Designing a nanobody against hemerythrin

The target is hemerythrin from Methylomagnum ishizawai: MSLIVWSDKLAVGVKEIDDQHMKLVAIINELHDAMTVGHGKDVLTKVLDELVRYTVYHFATEERLMRLHGYADHINHEKEHKDLVNTAAELQKAVHAGTASLTLTTMHFLKDWLNHHILGSDMKLGHYLRGKGQH

The starting nanobody, numbered sequentially along its chain: QVQLVESGGGLVQAGGSLRLSCAASGSISRFYRVGWYRQAPGKQRELVAAILFGAALKYADSVKGRFTLSRDNAKNTVYLQMNSLKPEDTAVYYCNVRSSSSYWGQGTQVTVSS

The predicted pose of the binder on its target:
């Protein structure tokens, strides 16, 4: 069973953002599946690296759209992005160094964070962008 | 929507110990970063110690080996054990939890006299 099951409740109504959210869900599920079947550190680290890279790419997309369309709440939304990326980079560094291991608890943090961010900050952005004609 | 209340600060001589507590009004298990920051007069707030994604421990270089971060999820409480305190550790210490939003306590003063 997938850790995160995509549903239309997660759609913010902007295709580029929704497509990228689906990709984030897929990478998180891939990491969780790799852990569940007992893959070694090298595999888990590779998927974690992919997750961090795609997260940075995705946040850059949202930040570009916020800038292009003059989204007033961009400062707070960008702070959520920066804090998550910086914290994930520290986790990534610790996993590479062998001073931390990914656990099921880690995966639940990722699931909960993504759900809250999409349903909160990204939903507000999506509503704003749709009001600007983005779909 | 979570309130954080710090306690355990005070005045201590150099070489002494203090244990800070942060009581949360709700579950802290949903926050991907849970820990302590500090701010000395005229300085920027800096990370002291944090638990990241329930897995990694991060300590500022200046406190490694002297401070120990722990938590009790059943009590929704985060602890910072501070040993071998130095005058340079004098600051207001803030509890912080991070998810989509960041929540901060009011701070507790730690003063280390020489």
């Amino acid at each position: 069973m997938s850790l995160i099951v995509w549903s239309d409740k997660l759609a913010v109504g902007v295709k580029e953002i929704d497509d990228q959210h689906m990709k984030l869900v897929a990478i998180i599920n891939e990491l969780h599946d790799a852990m569940t079947v007992g893959h070694g550190k090298d595999v888990l680290t590779k998927v974690l690296d992919e997750l961090v890279r795609y997260t940075v790419y995705h946040f850059a997309t949202e930040e570009r759209l916020m800038r292009l369309h003059g989204y007033a709440d961009h400062i707070n939304h960008e702070k959520e992005h920066k804090d998550l990326v910086n914290t994930a980079a520290e986790l990534q560094k610790a996993v590479h160094a062998g001073t931390a291991s990914l656990t099921l608890t880690t995966m639940h943090f990722l699931k909960d964070w993504l759900n809250h961010h999409i349903l909160g900050s990204d939903m507000k952005l999506g509503h704003y962008l749709r009001g600007k004609g983005q779909h | 929507q979570v309130q954080l209340v710090e306690s355990g600060g005070g005045l201590v001589q150099a070489g002494g110990s203090l244990r800070l507590s942060c009581a949360a009004s709700g579950s802290i298990s949903r926050f991907y970063r849970v820990g302590w920051y500090r701010q000395a007069p005229g300085k920027q707030r800096e990370l002291v110690a944090a638990i990241l994604f329930g897995a990694a421990l991060k300590y500022a270089d200046s406190v490694k080996g002297r401070f120990t971060l722990s938590r009790d999820n059943a009590k929704n409480t985060v602890y910072l054990q501070m040993n071998s305190l130095k005058p340079e550790d004098t600051a207001v210490y803030y509890c912080n939890v991070r998810s989509s939003s960041s929540y901060w306590g009011q701070g507790t003063q730690v003063t280390v006299s020489s």

Every structure and every effect on binding here is a computer prediction, not a measurement.

1. Problem: What happens when the binder's CDR1 loop takes R30S and Y32F? Solution: The candidate ranks far worse, with no reliable placement on the target. Originally, Arg30 grazes target Phe109 and Asp112, while Tyr32 rests against target Leu84, Thr87 and Trp113 and hydrogen-bonds to the Leu84 backbone. A charge and a hydroxyl vanish together, so neither loss can be singled out.

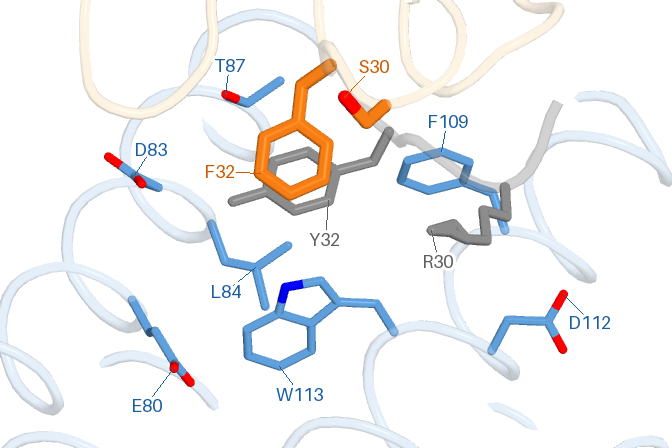
Y32F and R30S near target Leu84, Phe109 and Trp113, with old side chains gray, new ones orange and target residues blue. Dashes in these pictures mark polar contacts in a single prediction; a bond that most other predictions lack is treated as absent in the text.

2. Problem: How does the starting design respond to G54D in CDR2 with R98I in CDR3? Solution: Predicted binding is far weaker. Gly54 lies at the edge of target Phe109, and Arg98 forms a salt bridge with target Asp83. Isoleucine cannot keep that bridge, but without a dependable model of the new complex the cause stays open.

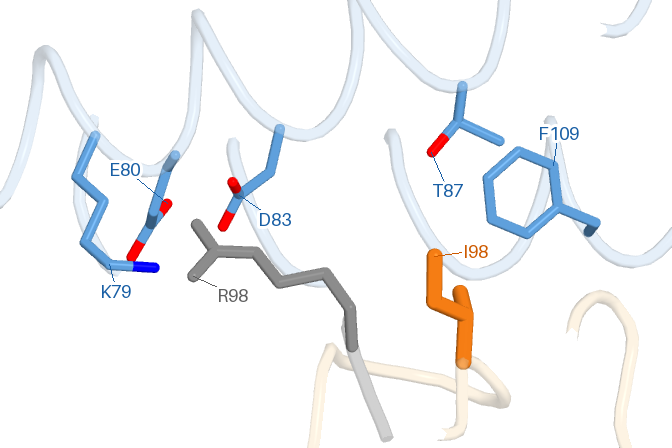
R98I with target Lys79, Glu80 and Asp83.

3. Problem: What about R30K in CDR1 with S100A in CDR3? Solution: The calculation strongly disfavors the pair. Lysine keeps the charge of Arg30, and alanine removes only the hydroxyl of Ser100, which sits against target Glu80. Yet the binder finds no convincing position, which the old contacts do little to explain.

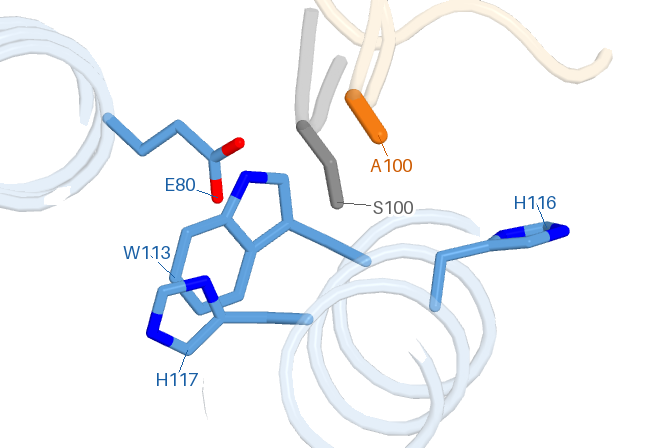
S100A with target Glu80, Trp113 and His116.

4. Problem: What if Y32F and R98I come together? Solution: This candidate ranks better and becomes the working design. Phe32 gives up the hydrogen bond but keeps target Leu84, Thr87 and Trp113 and adds Asp83, which Ile98 also touches without a salt bridge. Elsewhere, binder Arg33 gains a salt bridge to target Glu90, and binder Phe53 reaches target Phe109 while losing a backbone hydrogen bond to Thr106. Nonpolar packing may suit this helical face, though each swap has already fared badly with another partner.

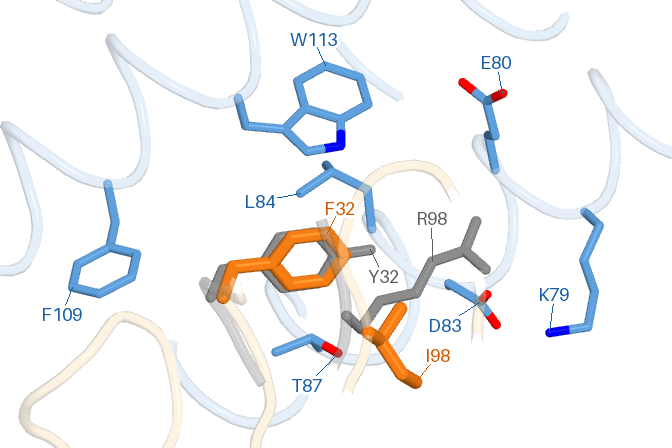
Y32F and R98I with target Asp83, Leu84, Thr87 and Trp113.

5. Problem: Does F31Y, adding a hydroxyl in CDR1, change anything? Solution: Computed binding is about the same, and the swap is not kept. Either ring only brushes target Phe109, so the hydroxyl seems to have little to do. Binder Phe53 regains its backbone hydrogen bond to target Thr106 without evident benefit.

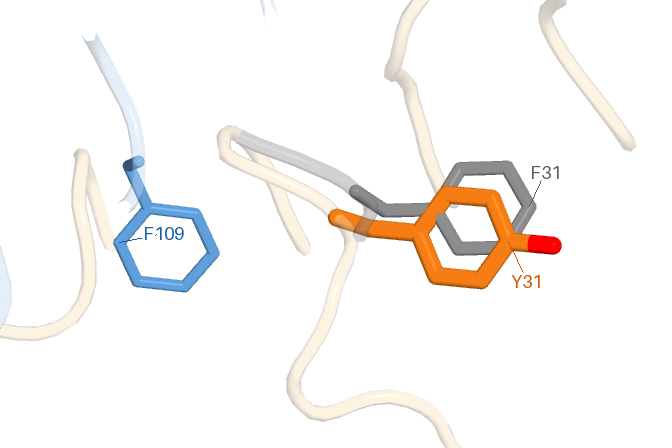
F31Y beside target Phe109.

6. Problem: How do two acidic swaps in CDR1, S29D and R30D, fare? Solution: They rank worse. Asp29 skims target Phe109 as serine does, but Asp30 has no stable partner, whereas Arg30 in the working design hydrogen-bonds to target His116. Losing that bond, or bringing negative charge toward target Asp112, may be the cost.

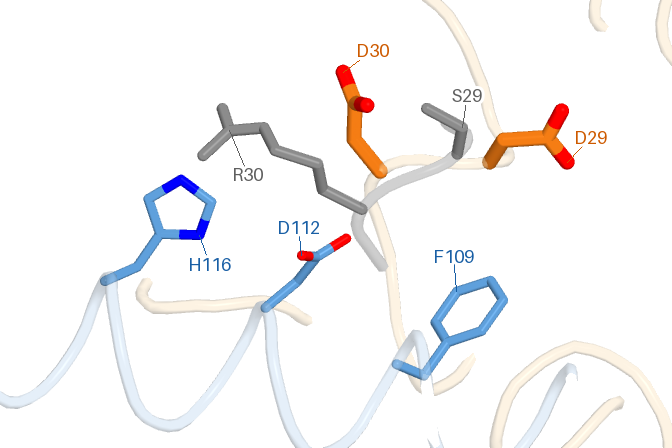
S29D and R30D with target Phe109, Asp112 and His116.

7. Problem: What does G54R do in CDR2? Solution: Computed binding drops sharply, and the binder's placement becomes uncertain. Gly54 lightly touches target Thr105 and Phe109. A long, positively charged side chain may fit poorly there.

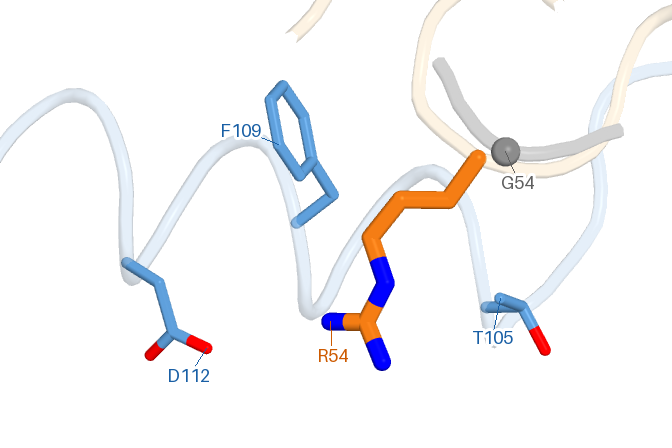
G54R with target Thr105, Phe109 and Asp112.

8. Problem: What follows from F31D, trading a CDR1 ring for a carboxylate? Solution: The candidate is predicted to bind far more weakly. Position 31 still grazes target Phe109, and binder Ala55 even gains contact with target Thr105, so the contacts do not explain the drop. Since phenylalanine and tyrosine both serve, a ring may support the loop's shape.

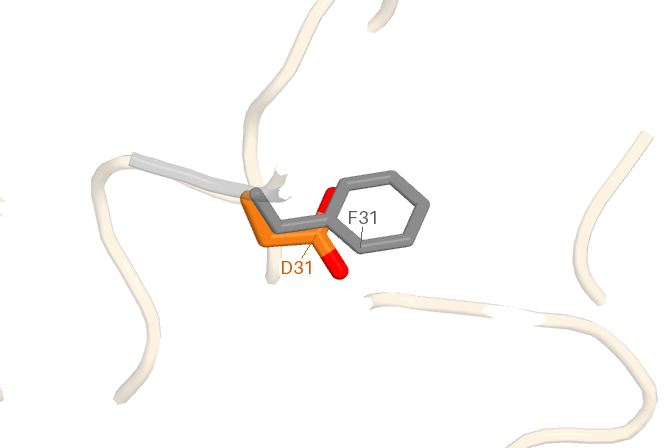
F31D, with no target residue close enough to be drawn.

9. Problem: Suppose R30I in CDR1 accompanies F53T in CDR2? Solution: The pair ranks far worse, and no trustworthy complex emerges. Phe53 normally nestles among target Leu84, Thr87, Ala88, Leu91, Thr106, Phe109 and Leu110. Threonine is probably too small and polar for this largely hydrophobic pocket, although Arg30's hydrogen bond to target His116 is sacrificed too.

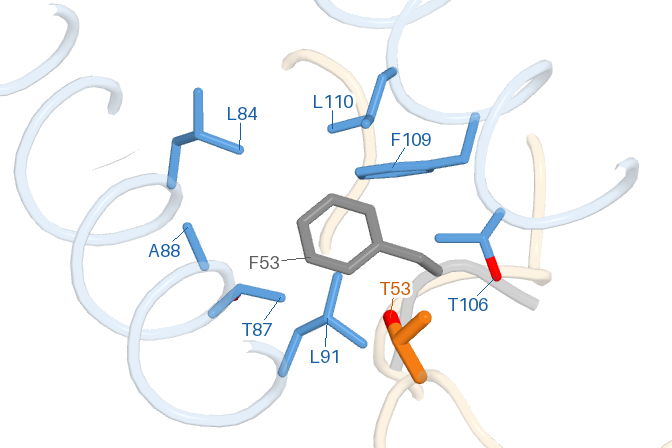
F53T with target Leu84, Leu91, Phe109 and Leu110.

10. Problem: What is the effect of S99T, one added methyl group in CDR3? Solution: Predicted binding is weaker. Both residues only just reach target Trp113, but binder Arg33 loses its hydrogen bond to target Thr87, and binder Lys58 stops packing against target Glu90. The branched side chain may shift how the binder sits.

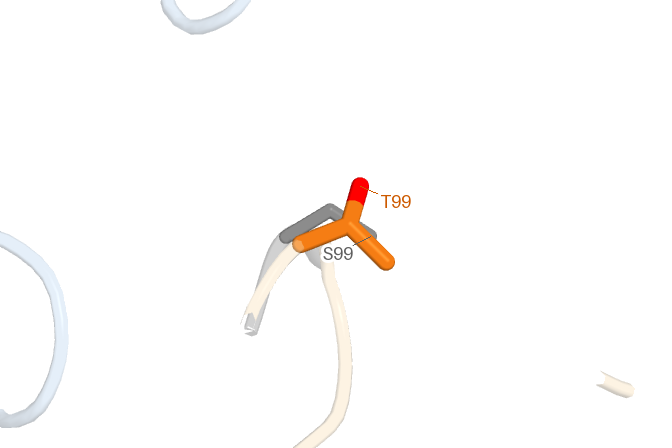
S99T, with no target residue near enough to show.

11. Problem: And S102D, further along CDR3? Solution: It is strongly disfavored by the calculation. Where serine hardly meets target Lys79, Asp102 forms a salt bridge with it, but also approaches the like charge of target Asp83. Binder Arg33 loses its hydrogen bond to target Thr87 as well. These costs appear to outweigh the bridge, a reminder to check all of a new charge's neighbors.

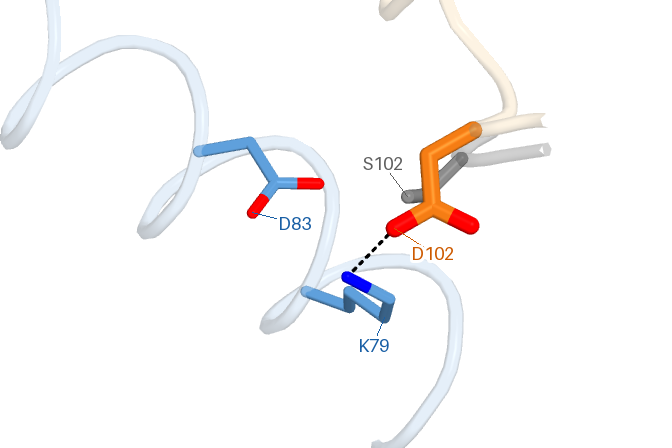
S102D with target Lys79 and Asp83.

12. Problem: How does L52M, exchanging hydrophobic residues in CDR2, turn out? Solution: It ranks far worse, leaving the binding arrangement unresolved. Leu52 lies against target Thr87 and Glu90. Its branched shape may provide a fit that the longer, more flexible methionine cannot.

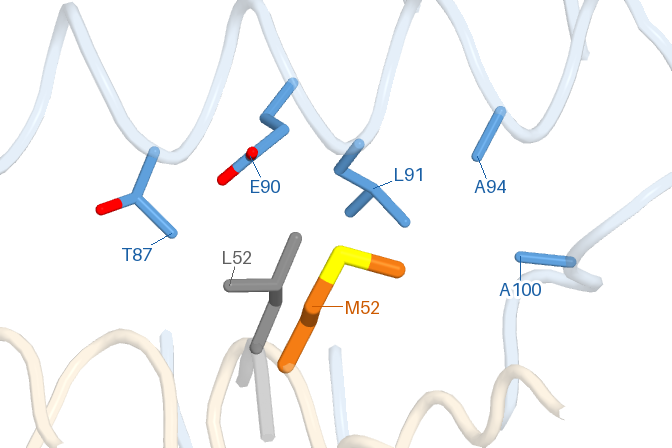
L52M with target Thr87, Glu90 and Leu91.

13. Problem: What happens with G54D alone in CDR2? Solution: Predicted binding is stronger, and the swap joins Y32F and R98I in the working design. Asp54 settles against target Thr105 and Phe109, which glycine only skims. Binder Phe32 now also reaches target Phe109, and binder Phe53 recovers its backbone hydrogen bond to target Thr106. A short side chain may fill space that arginine cannot use. This candidate differs from the second only by Y32F, so the Asp54 and Ile98 pairing appears to depend on Phe32.

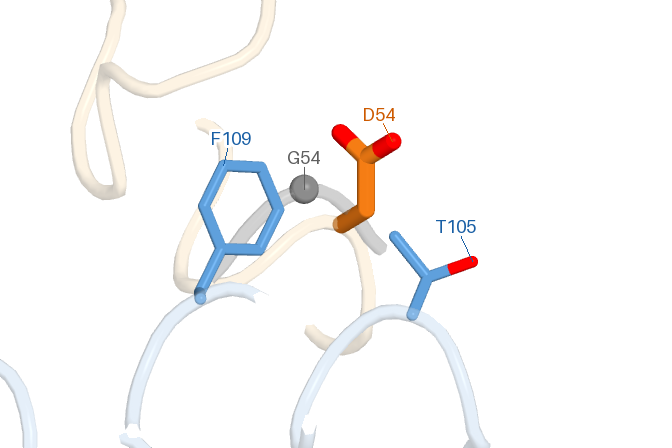
G54D with target Thr105 and Phe109.

14. Problem: What do the aromatic swaps F31W and R33Y bring to CDR1? Solution: Computed binding goes far down. Trp31 stays marginal to target Phe109. Tyr33 still leans on target Thr87 but lacks arginine's hydrogen bond to it and its salt bridge to target Glu90. Those losses are the likelier cause, though neither swap is tested alone.

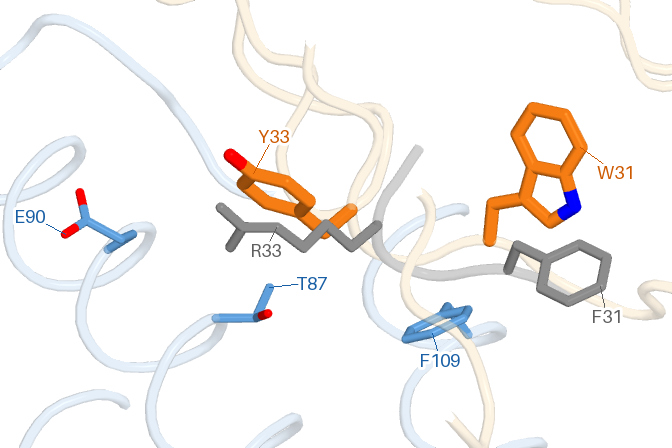
F31W and R33Y with target Thr87, Glu90 and Phe109.

15. Problem: Where does F32L in CDR1 leave the design? Solution: It ranks far worse, without a credible docked position. Phe32 spans target Asp83, Leu84, Thr87, Phe109 and Trp113. Leucine is also hydrophobic, but probably cannot cover the surface that a flat aromatic ring does.

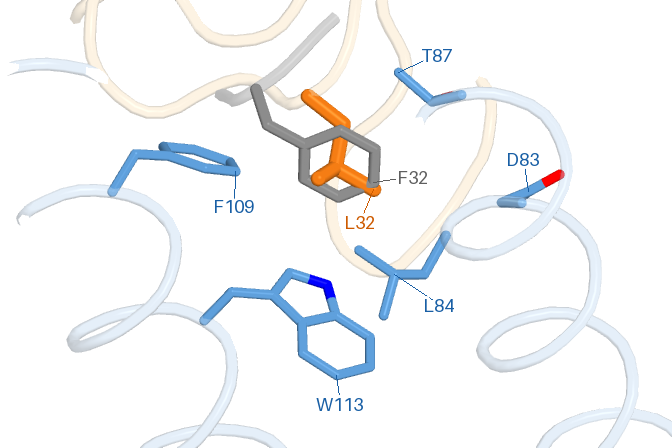
F32L with target Leu84, Thr87, Phe109 and Trp113.

16. Problem: What if F32L comes with R30N in the same loop? Solution: Predicted binding is again far weaker than for the working design, and the complex is uncertain. Arg30 here only grazes target Phe109 and Asp112. The previous candidate suggests that losing the Phe32 ring is enough to explain the result.

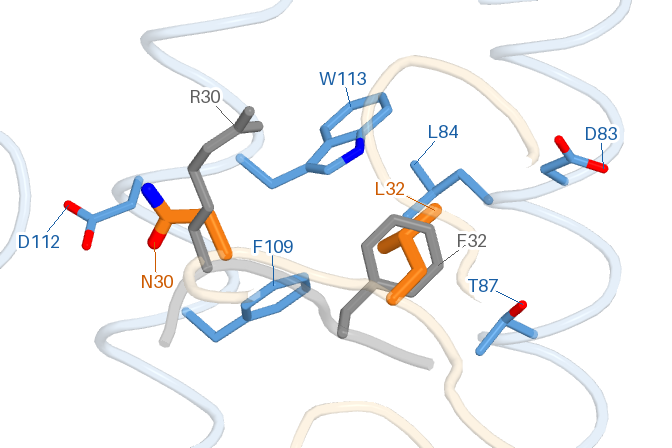
F32L and R30N with target Leu84, Phe109, Asp112 and Trp113.

17. Problem: How does CDR2 take L52N with A55Y? Solution: The calculation heavily disfavors the pair and cannot place the binder reliably. Asparagine puts a polar amide where Leu52 meets target Thr87 and Glu90. Tyrosine adds bulk where Ala55 lightly touches target Leu91, Ala100, Ser101 and Thr106. Lost packing, crowding or both could be responsible.

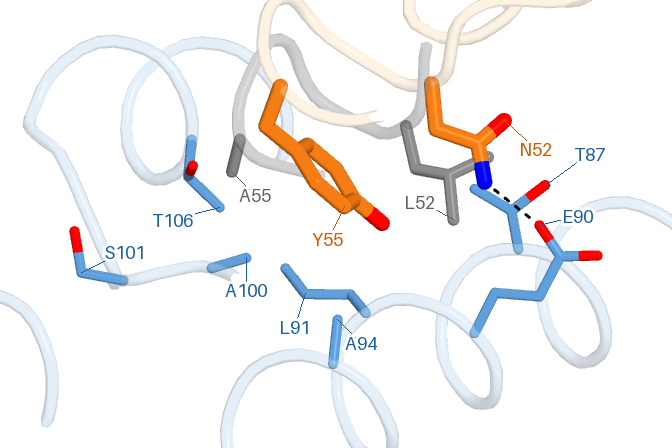
L52N and A55Y with target Thr87, Glu90, Leu91 and Thr106.

The best design is candidate 13, which carries Y32F, G54D and R98I, ranks far better than the start and has a confidently predicted interface: QVQLVESGGGLVQAGGSLRLSCAASGSISRFFRVGWYRQAPGKQRELVAAILFDAALKYADSVKGRFTLSRDNAKNTVYLQMNSLKPEDTAVYYCNVISSSSYWGQGTQVTVSS

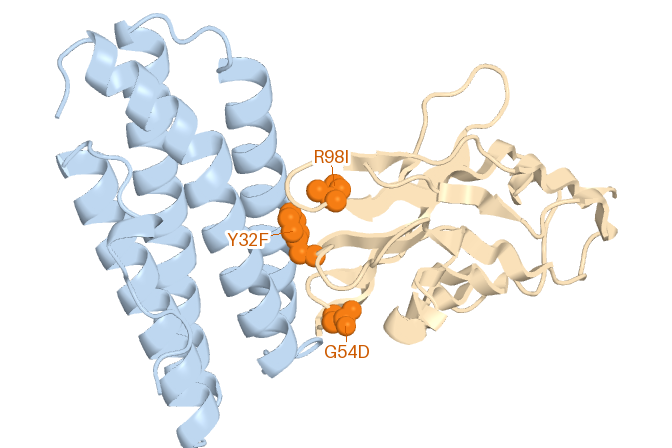
The final complex, with the target pale blue, the binder pale orange and the side chains changed by Y32F, G54D and R98I as orange spheres.

Against this target, the predictions favor an aromatic core: binder Phe32 across target Leu84, Phe109 and Trp113, and binder Phe53 in the pocket lined by target Leu84, Leu91 and Leu110. Around it they favor branched Leu52 against target Thr87 and Glu90 and, alongside Phe32, short Asp54 against target Thr105 and Phe109 and nonpolar Ile98 against target Asp83. Positive side chains at binder positions 33 and 58 pair with target Glu90, and Arg33 also hydrogen-bonds to target Thr87.

In the binder, the predictions disfavor leucine at 32, methionine at 52, arginine at 54, threonine at 99, and aspartate at 31 or 102. They also lean toward keeping Arg30, Arg33, Phe53 and Ala55, though these are changed only in paired swaps. Because a swap's predicted effect can depend on its partners, each is best judged in the design that will carry it.